Interviewer: The target is an EF-hand domain-containing protein from Chloroflexota: MRNKQDFLELNVVPEGREAWLSYEDYRALERLFEAVDVPGSGKLDLTYLALYDFLVRVAGLTLPRDKAAIHFNAFTLLRRGYKIEEITEREYRELLRLMDGLEQPHKTDLELHDTGRHRDLYNYLTKTMGLPVQAGRGPAWYRAQALIEKHPQQ

The starting minibinder is: MLRELFEEFQRILREFEELLRRSRESGGPSDRDELLRLFRKMRRVYRKFQRSWDGDDDEDLADEFNNAMDRAMDLFGDYLARNQ

The two are predicted to dock like this:
């Protein structure tokens, strides 16, 4: 069984006014969505109302208070994923080069030496690309990996 | 096992499509609940696929599955938009 790995999404900001979620909010949505699979009557229950509240207040959606609409919109957001910044083809190729053979750290690993390959990756993300990334090889590695995974392929 | 999951999904999708066709003529609250039930079943099968797929094998099947899920979502979204 393979689940999407937990990522550190430090300094990732949802773009625009679309209902794109941060990673933290995406995980919250997942938990709320799993809770609504309770067999029962056709009435709204507290789990659906909690999910509705999340969709309106956190995700910024407008929808009727109705099980089908709530379920549909929640699943739509889960399939959309969480916000990833688009990068240029040049940036993509350079991230691939920087990441080639680089040891994968733990996602919460905040160690970052003044030199070395993890420092080079961090500097590229923050200084060349101008992205707000928490200092640490974990945040840098996982930020870069997320950017690479979302890049359109020719 | 992945092919079996896809076949199960397609079976449910056909049932979902049939109910949608009937609902256009006489839809009511019970149709909405049954459509939701079928959609939840499709979602559960789709998530079993997601958890089972290792990312390297059966890329064409994975594409077909994702396209089928997209179709189900388009159909349900259209229904919900028309049947407030």
């Amino acid at each position: 069984m393979r689940n999407k790995q937990d990522f550190l999404e430090l300094n990732v900001v949802p773009e625009g006014r679309e209902a794109w979620l941060s990673y933290e909010d995406y995980r919250a949505l997942e938990r709320l969505f799993e809770a609504v699979d309770v067999p029962g009557s056709g009435k709204l229950d507290l789990t659906y109302l909690a999910l509705y509240d999340f969709l309106v207040r956190v995700a910024g959606l407008t929808l009727p208070r109705d099980k089908a609409a709530i379920h549909f919109n929640a699943f739509t957001l889960l399939r959309r994923g969480y916000k990833i910044e688009e990068i240029t083809e040049r940036e993509y190729r350079e991230l691939l080069r920087l990441m080639d053979g680089l040891e994968q750290p733990h996602k919460t690993d905040l160690e970052l030496h003044d030199t070395g390959r993890h420092r080079d990756l961090y500097n590229y993300l923050t200084k060349t690309m101008g992205l707000p990334v928490q200092a640490g090889r974990g945040p840098a590695w996982y930020r870069a990996q997320a950017l690479i995974e979302k890049h359109p392929q020719q | 096992m992945l092919r079996e999951l896809f076949e199960e999904f397609q079976r449910i999708l056909r049932e979902f499509e049939e109910l949608l066709r009937r609902s256009r003529e006489s839809g009511g609250p019970s149709d909405r609940d049954e459509l939701l039930r079928l959609f939840r079943k499709m979602r559960r099968v789709y998530r079993k696929f997601q958890r089972s797929w290792d990312g390297d094998d059966d890329e064409d099947l994975a594409d077909e599955f994702n396209n089928a899920m997209d179709r189900a979502m388009d159909l349900f979204g259209d229904y919900l938009a028309r049947n407030q």

Designer: All structures and binding effects here are computed rather than measured, and may be mistaken.

Interviewer: Could R43->K, in the binder's second helix, boost affinity for the target?

Designer: No, it is predicted to reduce binding. Lysine keeps the positive charge but gives up arginine's broad, hydrogen-bonding tip. Neither version docks reliably, so contacts cannot explain the loss.

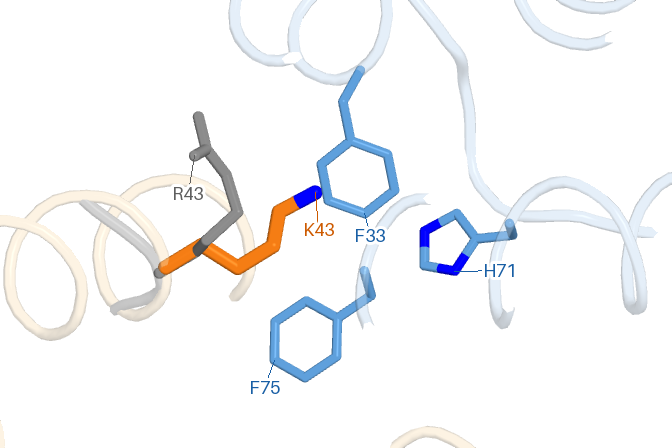
Binder mutation R43->K, with the old side chain gray, the new one orange, and target F33, H71 and F75 blue. Dashes in these pictures mark polar contacts in a single prediction; the discussion ignores those that don't recur across predictions.

Interviewer: What does L80->K, in the third helix, do to affinity?

Designer: It lowers predicted affinity. A hydrophobic side chain becomes charged, which might remove a packing surface, but the binder's placement is uncertain before and after.

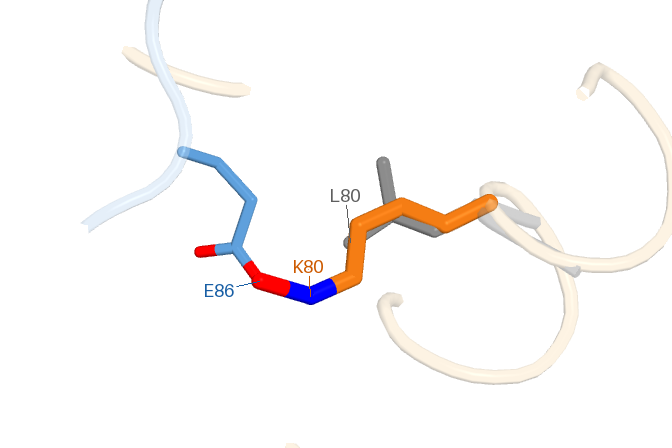
L80->K, with target E86.

Interviewer: Should I expect R32->L, in the second helix, to leave binding intact or change it?

Designer: Expect a change for the worse. Leucine removes a positive charge, though without a dependable pose I cannot name a lost partner.

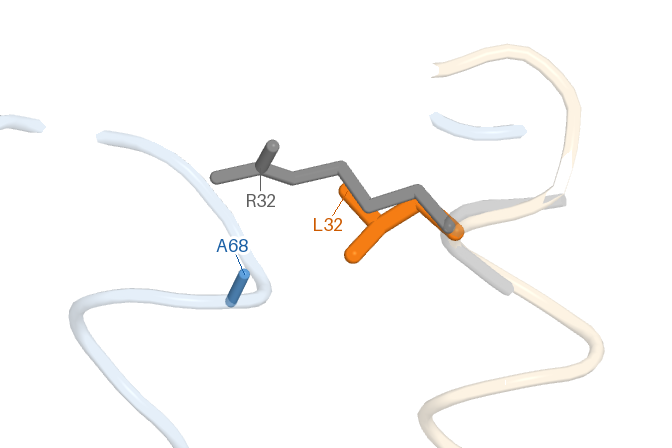
R32->L, with target A68.

Interviewer: Does Y46->N, in the same helix, strengthen binding?

Designer: No, predicted binding stays about the same. Trading an aromatic ring for a small amide leaves the docking unresolved, and the starting design remains the running best.

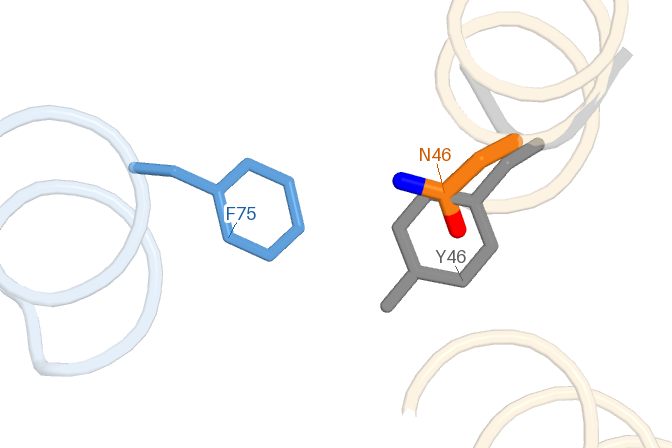
Y46->N, with target F75.

Interviewer: Does L80->V make this a better binder?

Designer: No, a worse one, by prediction. Valine is still hydrophobic, but shorter and less suited to a helix. Either could matter, and there are no trustworthy contacts to decide.

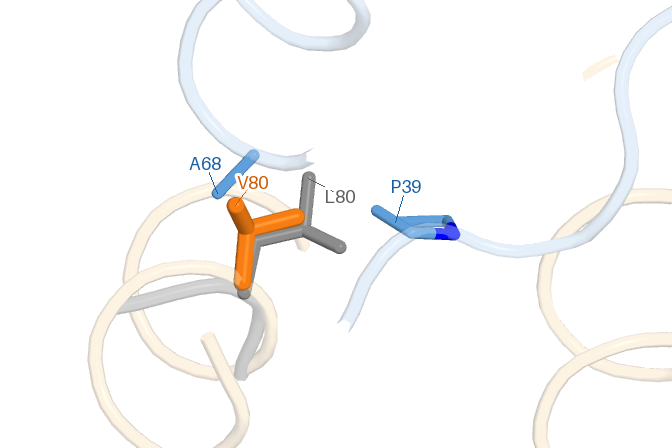
L80->V, with target P39 and A68.

Interviewer: What is the net effect of R32->Y?

Designer: A net loss in predicted binding, with the pose still unsettled. Tyrosine and leucine both remove the charge here, which suggests that it is useful.

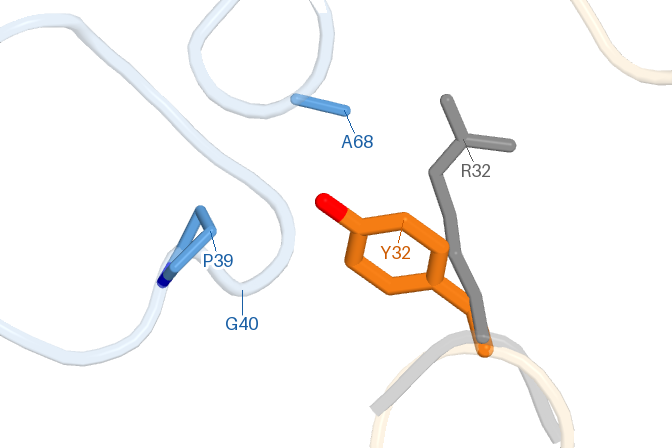
R32->Y, with target P39, G40 and A68.

Interviewer: Could R40->L, in the second helix, boost binding?

Designer: No, binding is expected to stay about level. A hydrophobic side chain in place of a charged one brings no clear docking, and the mutation is not kept.

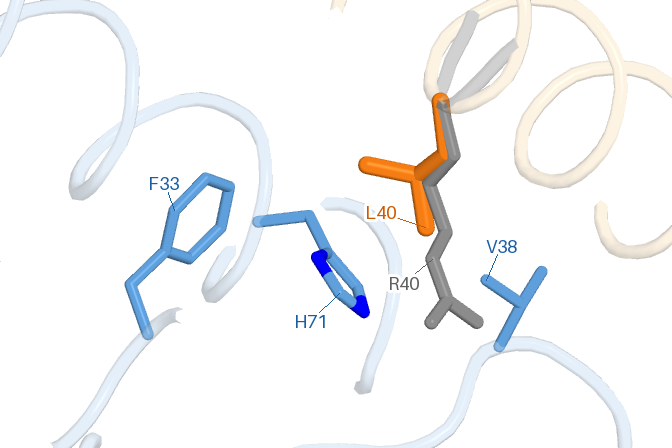
R40->L, with target F33, V38 and H71.

Interviewer: What does L80->E do to affinity?

Designer: It reduces computed affinity. Both charges have now fared worse than leucine, hinting at a need for nonpolar bulk, although no reliable pose confirms it.

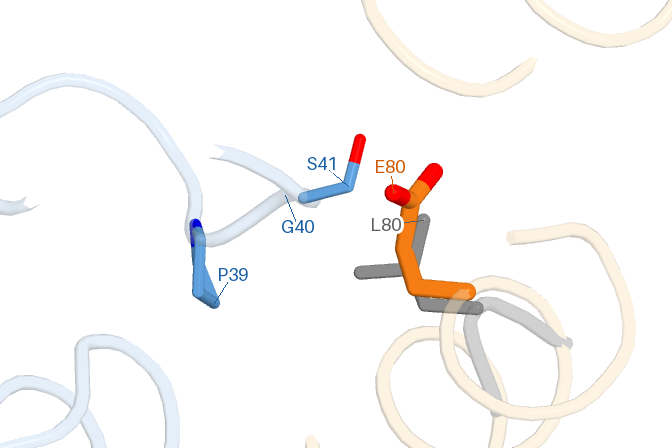
L80->E, with target P39, G40 and S41.

Interviewer: Should I expect M69->D, in the third helix, to change binding?

Designer: Yes, for the worse, in the prediction. Flexible, hydrophobic methionine becomes short, charged aspartate, a poor helix former. With neither version placed securely, the cause stays open.

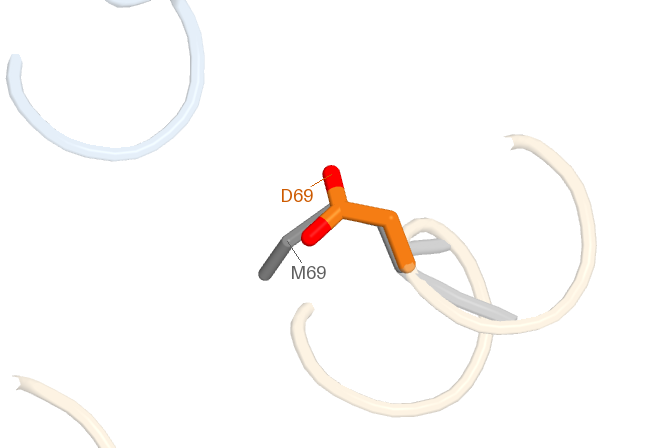
M69->D, with no target residue near enough to draw.

Interviewer: Does D70->Y, next door, strengthen binding?

Designer: No, modelled binding gets weaker. A bulky ring replaces a negative charge, but the docking is too uncertain to say which change matters.

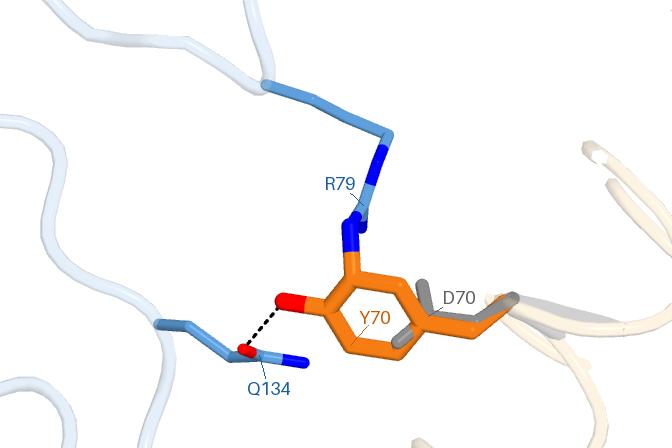
D70->Y, with target R79 and Q134.

Interviewer: Does L80->G make a better binder?

Designer: No, this candidate is predicted to be worse, again without a settled pose. Glycine removes the side chain and tends to loosen helices. Like the other replacements here, it may lack leucine's hydrophobic reach. The starting design is still the running best.

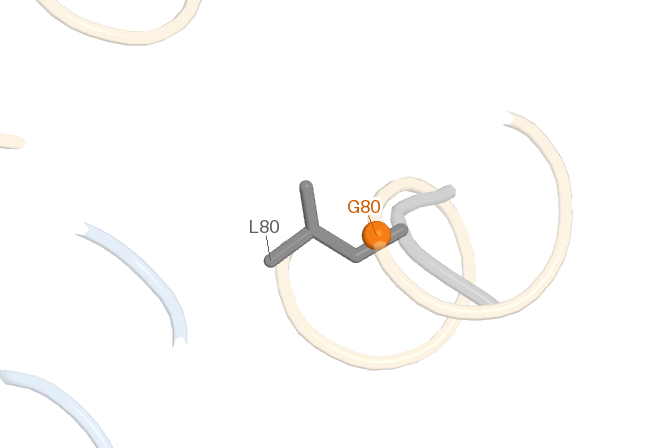
L80->G, with no target residue near enough to draw.

Interviewer: What is the net effect of L36->F, in the second helix?

Designer: A net gain in predicted binding, making this the running best. The leucine version had no reliable placement, whereas binder F36 rests against target K67, A68 and H71. Its larger, flat ring plausibly anchors the helix by covering the lysine's hydrocarbon stem, the alanine's methyl group and the histidine's ring.

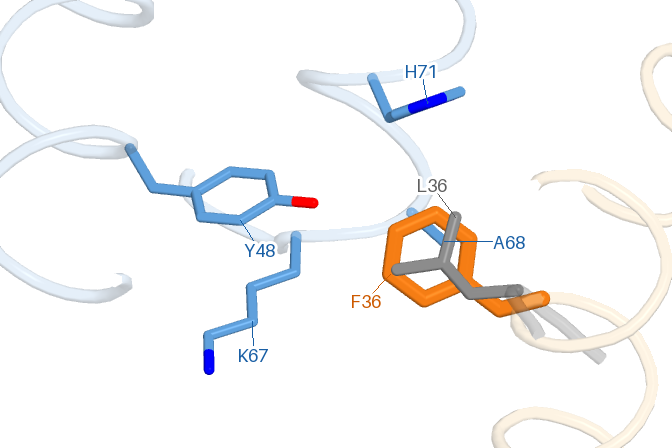
L36->F, with target Y48, K67, A68 and H71.

Interviewer: Could adding M69->W boost affinity?

Designer: No, predicted binding falls sharply. In the running best, binder M69 lies against target F75 and R79, and with tryptophan the defined pose is lost. The rigid double ring may be too bulky for a space that methionine can bend to fit.

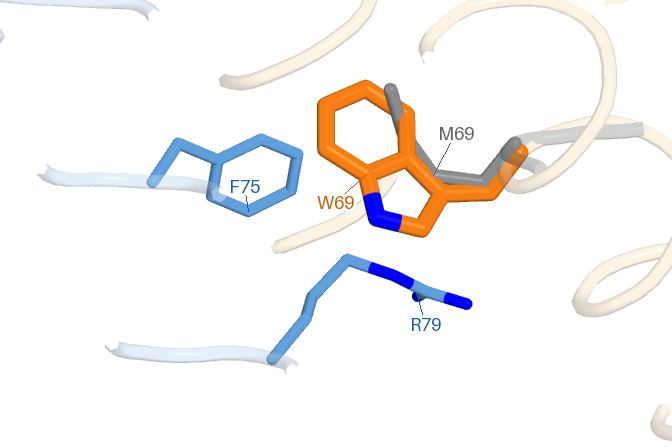
M69->W, with target F75 and R79.

Interviewer: What does F36->Y do to affinity?

Designer: It greatly reduces predicted affinity. The binder no longer docks reliably, although tyrosine adds only a hydroxyl. Where phenylalanine meets target K67, A68 and H71, that group may be crowded or buried without a hydrogen-bond partner. The binder keeps F36.

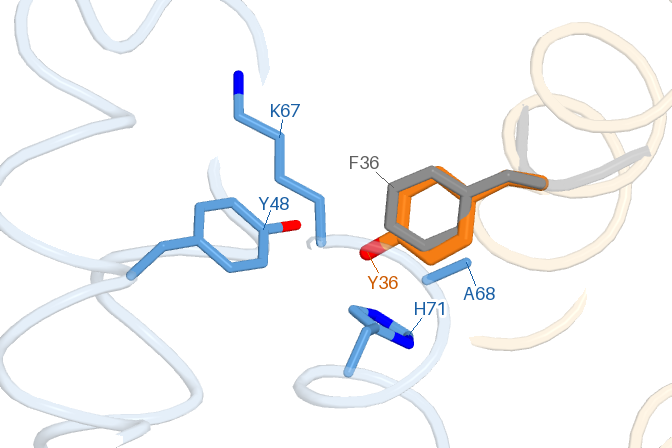
F36->Y, with target Y48, K67, A68 and H71.

Interviewer: Should I expect R43->V to leave binding intact or change it?

Designer: Expect a large change for the better, and this candidate becomes the running best. Binder R43 touched target F33, H71 and F75 and formed a salt bridge with target D37. Valine keeps only the two phenylalanines. Meanwhile, binder R40 gains hydrogen bonds to the backbone of target V36 and V38, and binder R47 settles against target F33. Binder R51 loses its backbone hydrogen bond to target K4, and binder M73 loses contact with target R79.

A compact nonpolar side chain probably suits this aromatic patch and makes room for its neighbours. That would fit the earlier result with lysine, which is still long and charged.

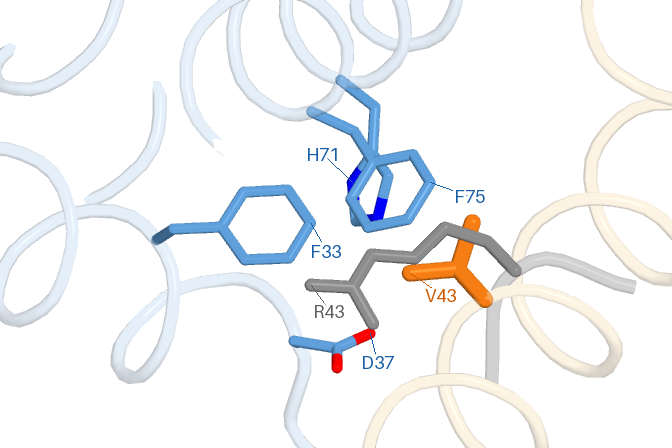
R43->V, with target F33, D37, H71 and F75.

Interviewer: Does E59->F, in the third helix, strengthen binding?

Designer: Yes, it strengthens predicted binding and joins the running best. The glutamate had no lasting target contact, while phenylalanine nestles against target R119, Y122, G136 and R137. Tyrosine and arginine both offer flat surfaces that suit an aromatic ring.

The pose also shifts. Binder Y46 gains a hydrogen bond to target Q134, and binder Q50 touches that same glutamine and hydrogen-bonds to the backbone of target A135. These contacts may contribute to the gain.

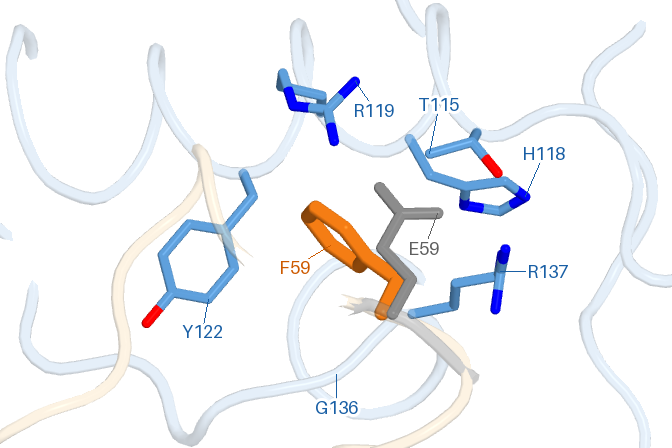
E59->F, with target T115, H118, R119, Y122, G136 and R137.

Interviewer: What is the net effect of R44->K, in the second helix?

Designer: Essentially none on predicted binding, so arginine stays. Binder R44 leans on target P39, whereas lysine finds no steady partner. Binder F39 and V43 pick up contacts with target H71, which may offset that loss.

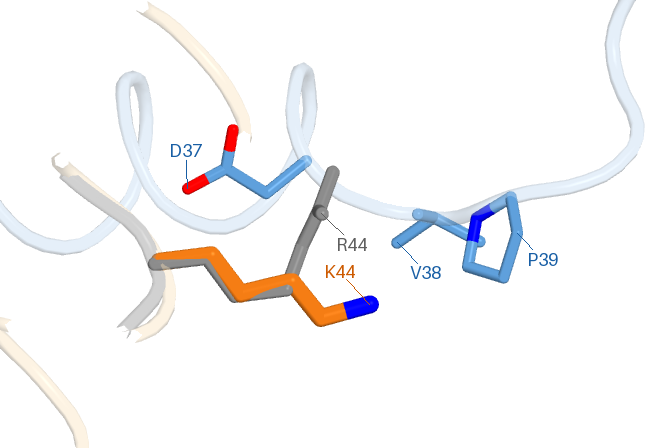
R44->K, with target D37, V38 and P39.

Interviewer: Which candidate is best overall?

Designer: L36->F + R43->V + E59->F, predicted to bind far better than the start, with a well-defined interface. Its sequence is: MLRELFEEFQRILREFEELLRRSRESGGPSDRDELFRLFRKMVRVYRKFQRSWDGDDDFDLADEFNNAMDRAMDLFGDYLARNQ

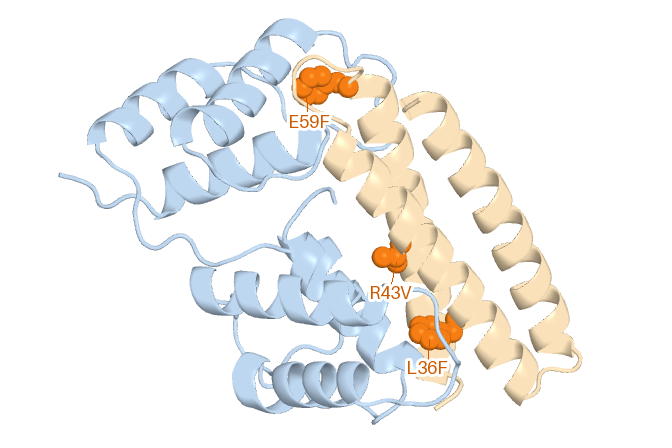
The whole final complex, with the target pale blue, the binder pale orange, and side chains that differ from the start as orange spheres.

Interviewer: What does this target want from a binder?

Designer: The predictions favor well-fitted hydrophobic side chains along the binder's second and third helices. They favor phenylalanine at 36 against target K67, A68 and H71, compact valine at 43 against target F33 and F75, and phenylalanine at 59 against target Y122 and the nearby arginines. Flexible methionine at 69 meets target F75 and R79. Leucine at 80 meets target A68 and F72, which may explain why its replacements fared poorly, and binder F39, M73 and F76 also gather around target F72.

Charged partners complete the modelled interface. Binder R32 pairs with target D66, and binder D70 with target R79 and K107, possibly explaining the earlier losses at those positions. Binder R47 pairs with target E34 and D37, though no candidate tests that pairing.

The predictions favor keeping those charges and avoiding tyrosine at 36, long positive side chains at 43, aspartate or tryptophan at 69, and smaller or charged residues at 80.